Client: Which surface of the target does this antibody Fv cover? The target is an anti-sigma factor antagonist from Bacteroidaceae.

Target sequence: MNVAIIQNGEETVAKVDGRLDTLSATELGDSLSAYTCTPQINLVLDCSGLEYISSAGLRILLMLHKSIVSKKGKFILRHLNPEVKSVFDMTGFSQILTLE

Starting design: VH: QVQLQQSDAELVKPGASVKISCKASGYTFTSYHMHWAKQKPEQGLEWIGYINPSNGKTKYNEKFKGKATLTADKSSSTAYMQLNSLTSEDSAVYFCKRPSPEHWGQGTTLTVSS VL: DIQMTQSPASLSVSVGETVTITCRASENIDILLAWYQQKQGKSPQLLVYAEEELADGVPSRFSGSGSGTQYSLKINSLQSEDFGSYYCQHTSRLPQTFGGGTRLEIK

Predicted complex (target, then binder):
Amino acid sequence: MNVAIIQNGEETVAKVDGRLDTLSATELGDSLSAYTCTPQINLVLDCSGLEYISSAGLRILLMLHKSIVSKKGKFILRHLNPEVKSVFDMTGFSQILTLE
Amino acid sequence: QVQLQQSDAELVKPGASVKISCKASGYTFTSYHMHWAKQKPEQGLEWIGYINPSNGKTKYNEKFKGKATLTADKSSSTAYMQLNSLTSEDSAVYFCKRPSPEHWGQGTTLTVSS
Amino acid sequence: DIQMTQSPASLSVSVGETVTITCRASENIDILLAWYQQKQGKSPQLLVYAEEELADGVPSRFSGSGSGTQYSLKINSLQSEDFGSYYCQHTSRLPQTFGGGTRLEIK
């Protein structure tokens, strides 16, 4: 999985490509740790290249969400393809995370 | 307001086929998969499969492959489940369901009787 | 397929008591578990998803817990409207299988 991070105005945008599974979930968490510790961060995941997500991937996203929200930040996922979005829908994560 | 309105109860003979409908309203039909479940009296629920209404792609529980065929009509916002070669084991209540936020149809009772 | 073993199969309790229903998965489902309530002749209604998240409108006397393969639904201070059937369901992968159900009856 590849992660590219850019600033876009007030948004920190992390573009994620490939599969979010057990190994890559750890890599994503590590890549974003500095941003999740930042108070009031506005973090966006651009998921347009995300092809697959596992239960471990969902857990890391939940962890990131809780960490960011606890510091008064915003965590937004954008551009999920329909098949990946269906996993969020089936598990109820669509009700926890902000999907745009 | 989200609603899933299913077709009326069916009484059919063994060997026949039936097509159950699920008409969606109150949301963008093509934005969510439509799931189907079977419930026999005093039994648990069984997941049958889903359809993506935007492109017609399906996933099935292996147990129901060949028994159930899922389709969707975008123009009428209606999902369909056809059940073939009916036997008494197919007698059940069938539900359509949209996941998260979750909404269920009211159920369609199918009775297969000689 | 992941098999879900739910217990007890039935339970007779009085209003005001606390009830715990358990569900065991044949493999790790990573908190991807839902609980449903179903009244006689009605559609199932979601109570809990993702292990501990309450669905909208569900009273706080309901709570979910667990991890790995072991999960529980707890109903504190049971009310008369809580009688009915309860099902767990994993959402970890396809097919999404249900537990066998627990029928909760008034004593």

Consultant: A mostly helical patch, where target L58, L62, M90, F93 and I96 lie among charged R59, K66, E83 and D89. HC and LC mark the binder's heavy and light chains, each numbered sequentially. All structures and outcomes here are a model's predictions, unverified by measurement.

Client: Taking each trial against the running best, does binding rise after HC P99->A?

Consultant: No, it is predicted to fall sharply. This CDR-H3 proline rests against target D89, and with alanine the complex cannot be modelled reliably. The rigid ring may hold the loop in shape.

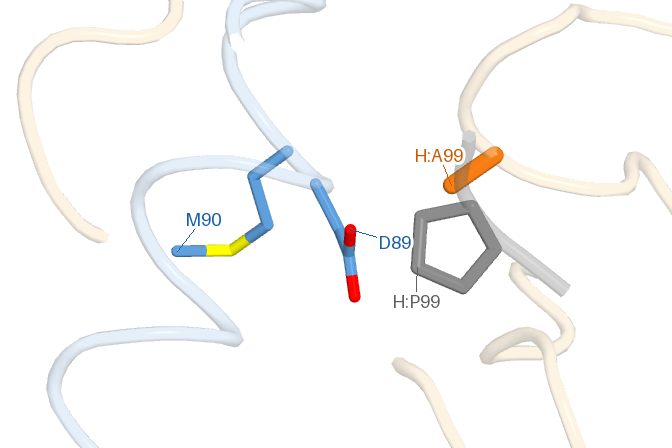
HC P99->A near target D89 and M90, with the old side chain gray, the new one orange and target residues blue. Throughout, dashed lines are the polar contacts of just the one model drawn; the text counts only contacts that most of the models share.

Client: Is binding impaired by LC Y49->G?

Consultant: Yes, severely, in the prediction. This framework tyrosine lies across target G92, Q95 and I96. Glycine has no side chain to cover them, which probably explains why no dependable binding arrangement emerges.

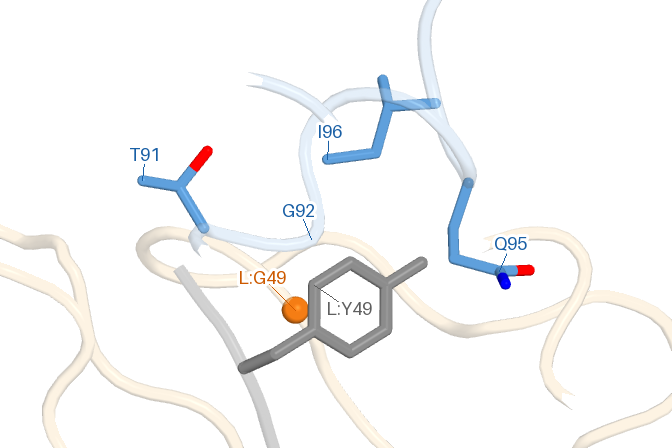
LC Y49->G near target G92, Q95 and I96.

Client: Does HC Y50->L reduce affinity for the target?

Consultant: Yes, predicted affinity decreases. The CDR-H2 tyrosine hydrogen-bonds to target E83, while leucine leaves the binder's placement uncertain. Both ring and hydroxyl disappear, so either loss could matter.

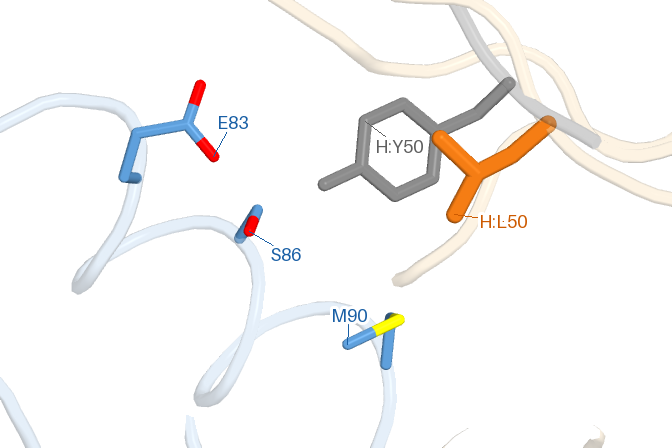
HC Y50->L near target E83, S86 and M90.

Client: How does HC Y50->R + LC D30->Q alter recognition?

Consultant: Modelled recognition worsens, with no trustworthy docking. Besides the tyrosine's bond to target E83, this gives up a CDR-L1 aspartate that hydrogen-bonds to target S55 and forms a salt bridge with target R59. Neutral glutamine cannot pair charges, but neither replacement can be blamed alone.

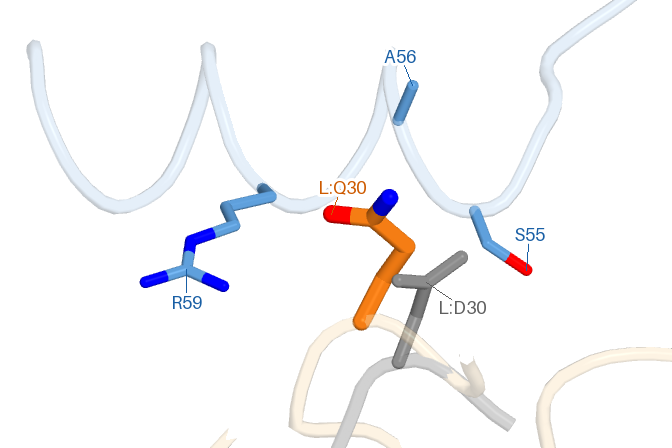
LC D30->Q near target S55 and R59.

Client: Does binding rise after LC Q96->L?

Consultant: Yes, it is predicted to rise, and this becomes the running best. Both side chains reach from CDR-L3 to target M90. Leucine probably suits that greasy methionine better than a polar amide does.

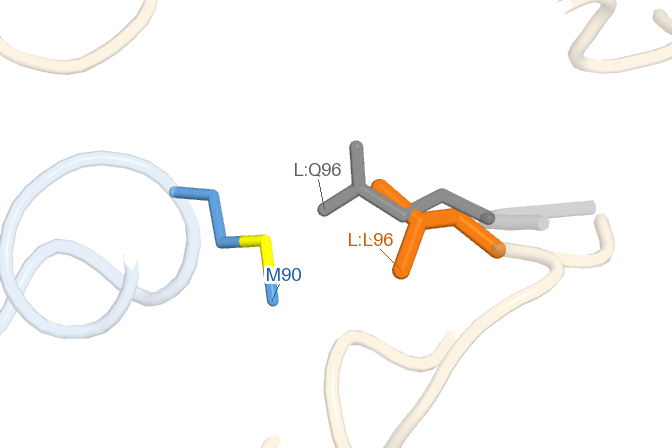
LC Q96->L near target M90.

Client: Is binding impaired by HC Y50->F + LC T91->N?

Consultant: No, computed binding is preserved, though neither replacement is kept. HC Y50 only grazes target E83 in the running best, and phenylalanine makes no lasting contact. The asparagine still touches target T91 and trades packing against target M90 for a hydrogen bond to its backbone. The tyrosine hydroxyl looks dispensable here, unless the two changes offset each other.

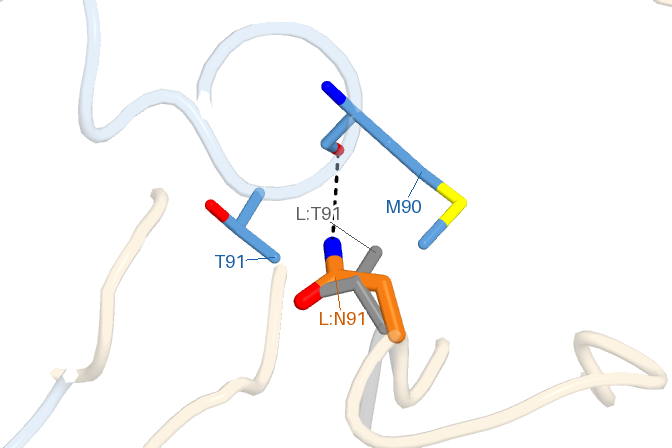
LC T91->N near target M90 and T91.

Client: Does HC E102->D + LC S92->N reduce affinity?

Consultant: No, predicted affinity increases, and both are carried forward. HC 102, in CDR-H3, has no stable target contact either way, and LC 92, in CDR-L3, merely brushes target S55 before and after. The contacts don't explain the gain or assign it to either replacement.

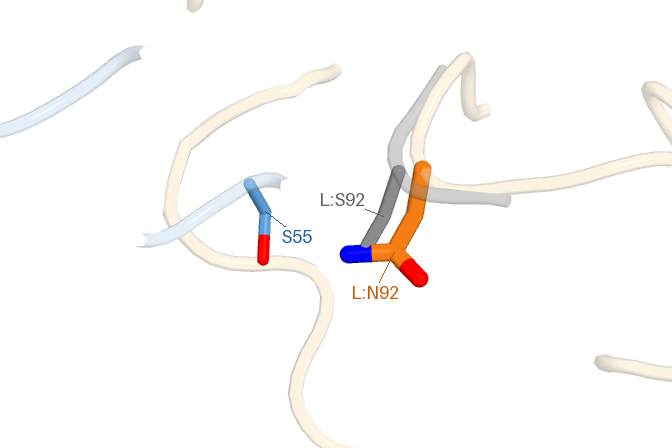
LC S92->N near target S55.

Client: How does HC S100->N alter recognition?

Consultant: It worsens in the model. Serine sits against target D89; asparagine keeps that contact, bonds to its backbone and also reaches target G92 and Q95. Added contacts need not help: perhaps the larger side chain strains CDR-H3.

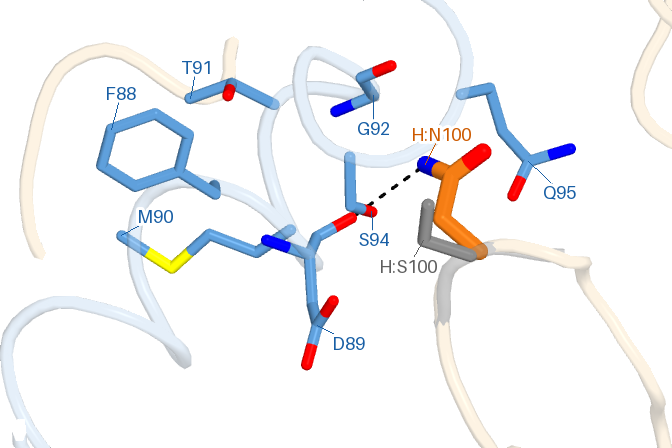
HC S100->N near target D89, G92 and Q95.

Client: Tell me whether binding rises after HC P101->F.

Consultant: No, it is expected to fall. Either residue meets target Q95, and neighbouring HC S100 even gains a hydrogen bond to target S94. Losing proline's backbone constraint may outweigh that bond.

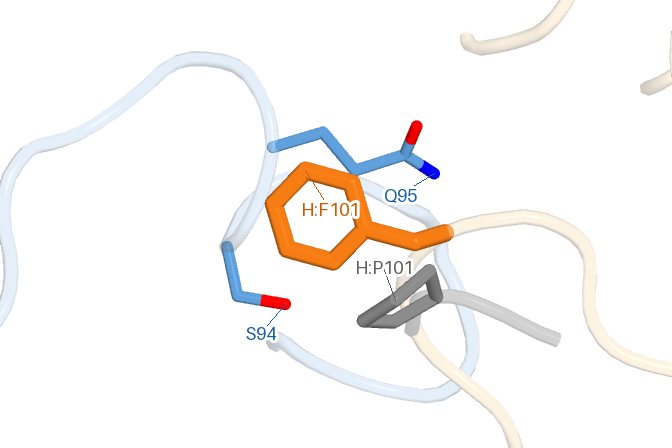
HC P101->F near target S94 and Q95.

Client: Is binding impaired by HC H33->L?

Consultant: Yes, predicted binding suffers greatly. The CDR-H1 histidine leans on target S86, and leucine yields no credible complex. A purely hydrophobic side chain probably fits poorly beside polar target S86 and E83.

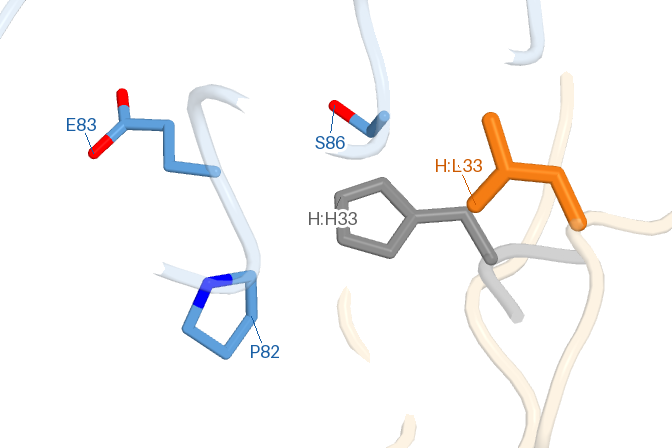
HC H33->L near target E83 and S86.

Client: Does HC S100->Y reduce affinity?

Consultant: Yes, computed affinity drops steeply. Serine fits against target D89, whereas with tyrosine the binder finds no reliable position. Together with the asparagine result, this suggests there is little room here.

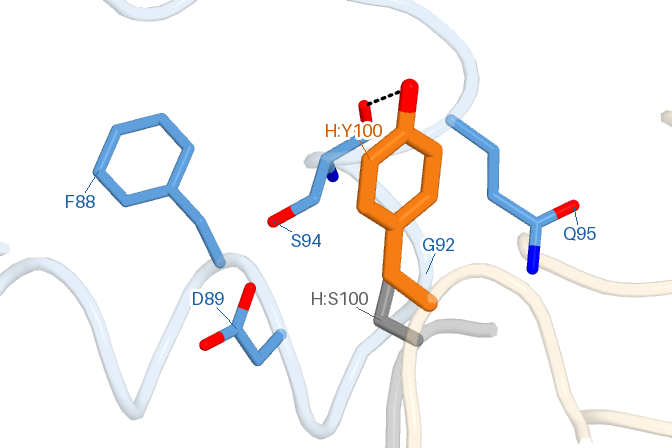
HC S100->Y near target D89, G92 and Q95.

Client: How does LC E53->Y alter recognition?

Consultant: Predicted recognition improves, and the tyrosine joins the running best. This CDR-L2 position contacts target I96 before and after. An aromatic face plausibly covers isoleucine better than a charged carboxylate can.

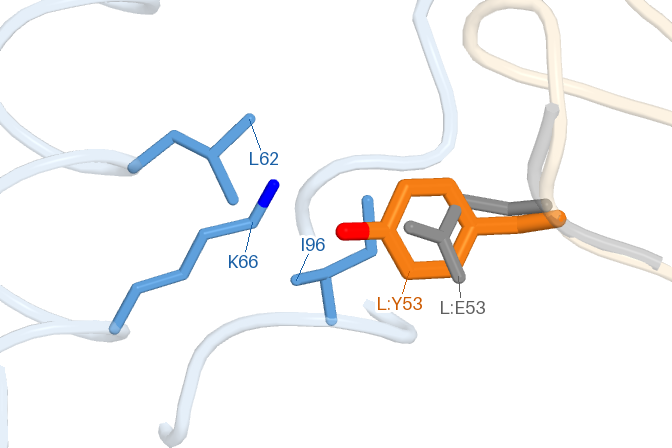
LC E53->Y near target L62, K66 and I96.

Client: Does binding rise after HC H33->N?

Consultant: No, it stays about flat in the model, so histidine remains. By now histidine hydrogen-bonds to target E83 as well as touching target S86, while asparagine only skims the serine. Given the leucine result, polarity may matter more than that particular bond.

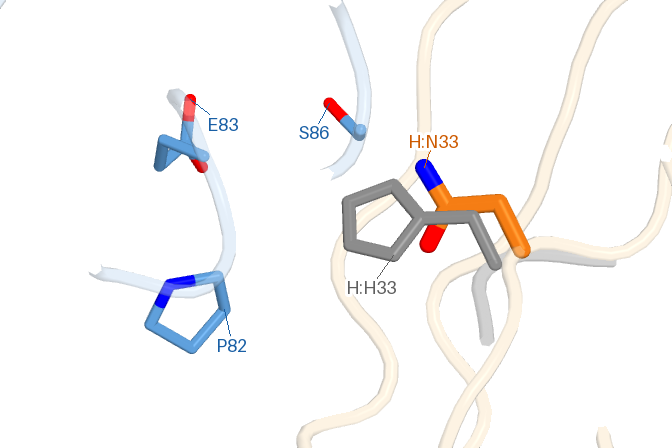
HC H33->N near target E83 and S86.

Client: Is binding impaired by LC L96->V?

Consultant: No, it is predicted to hold, and leucine stays. Valine also nestles against target M90, suggesting that hydrophobic character counts for more than exact size.

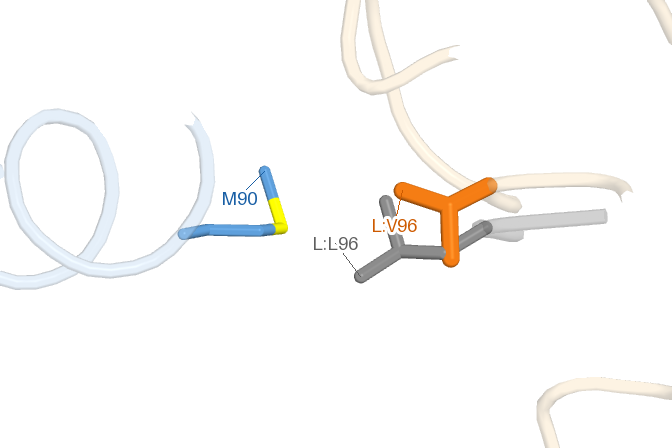
LC L96->V near target M90.

Client: Does LC N92->L reduce affinity?

Consultant: No, modelled affinity seems steady, and asparagine is retained. Both make only glancing contact with target S55, so the amide appears to offer nothing essential.

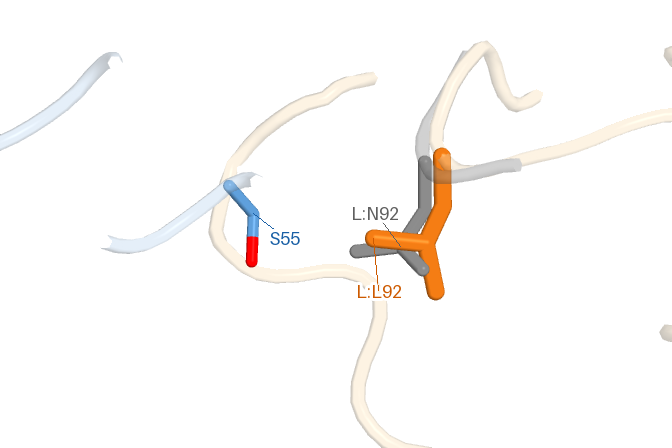
LC N92->L near target S55.

Client: How does LC Y53->V alter recognition?

Consultant: Computed recognition worsens. Valine scarcely reaches target I96, which tyrosine covers, and HC S100 loses a hydrogen bond that the running best makes to the target D89 backbone. Hydrophobicity without reach seems insufficient here.

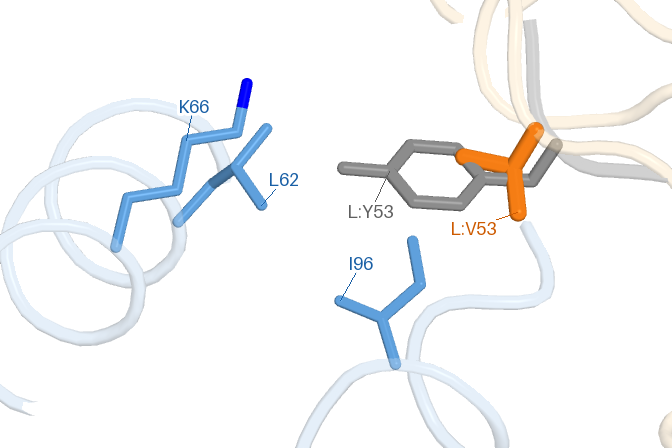
LC Y53->V near target L62, K66 and I96.

Client: Does binding rise after LC A50->Y?

Consultant: No, predicted binding falls a long way. This CDR-L2 alanine lightly touches target T91, F93 and I96; tyrosine presses on target L62, F93 and I96. However, LC L32 loses target F93, HC S100 loses its backbone bond to target D89, and HC H33 switches its hydrogen bond from target E83 to S86. The added bulk probably shifts the whole binder.

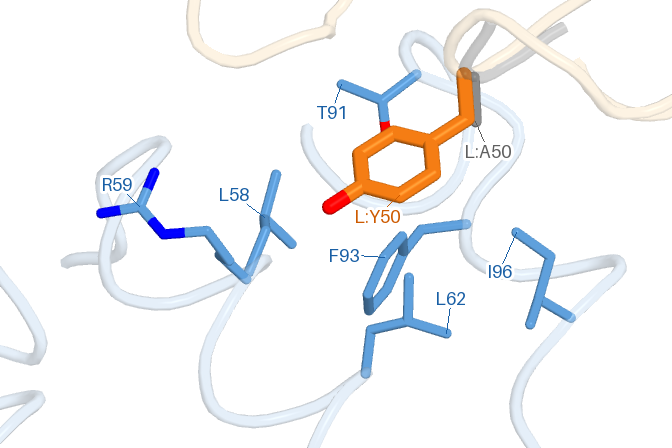
LC A50->Y near target L62, F93 and I96.

Client: Is binding impaired by LC I31->F + LC L33->V?

Consultant: No, it is roughly preserved in the prediction, and the pair is not adopted. In CDR-L1, isoleucine just grazes target L62, while phenylalanine lies against target R59 and F93. LC 33 makes no persistent contact either way. LC L32 loses target F93, so one contact may simply substitute for another.

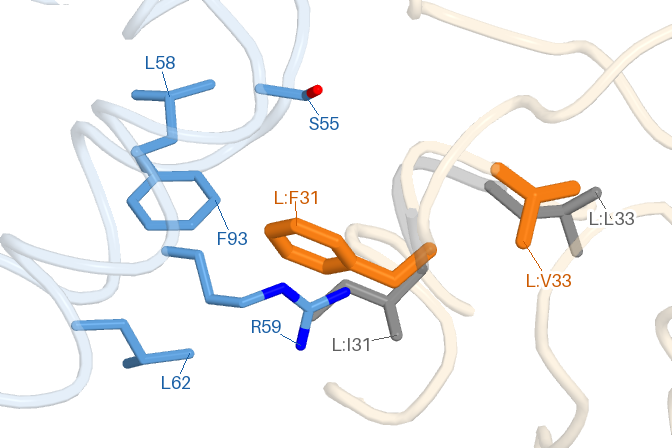
LC I31->F + LC L33->V near target R59, L62 and F93.

Client: Which design is best overall?

Consultant: The one carrying HC E102->D + LC E53->Y + LC S92->N + LC Q96->L. It is predicted to bind far better than the start, with a confidently modelled interface.

Final design: VH: QVQLQQSDAELVKPGASVKISCKASGYTFTSYHMHWAKQKPEQGLEWIGYINPSNGKTKYNEKFKGKATLTADKSSSTAYMQLNSLTSEDSAVYFCKRPSPDHWGQGTTLTVSS VL: DIQMTQSPASLSVSVGETVTITCRASENIDILLAWYQQKQGKSPQLLVYAEEYLADGVPSRFSGSGSGTQYSLKINSLQSEDFGSYYCQHTNRLPLTFGGGTRLEIK

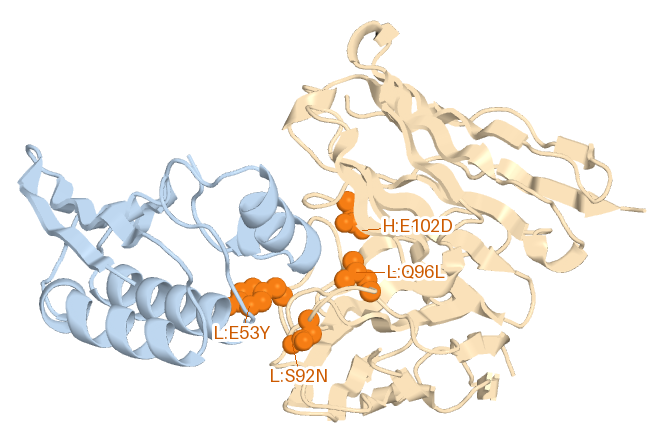
The whole final complex, with the target pale blue, the binder pale orange and side chains that differ from the start as orange spheres.

Client: What does this target want from a binder?

Consultant: The predictions favor nonpolar cover for its hydrophobic residues: leucine or valine at LC 96 against target M90, and tyrosines at LC 49 and LC 53 around target I96. Along target D89 and Q95, they favor a compact, constrained CDR-H3, with HC P99, S100 and P101. Beside target E83 and S86, they prefer polar histidine or asparagine at HC 33, and possibly an aromatic ring at HC 50. LC D30 pairs with target R59, and LC L32 covers target L58 and F93, though neither is tested alone.

The changes to avoid, on these predictions, are adding bulk at HC 100 or LC 50, removing either CDR-H3 proline, shrinking those LC tyrosines, and placing leucine at HC 33 or HC 50.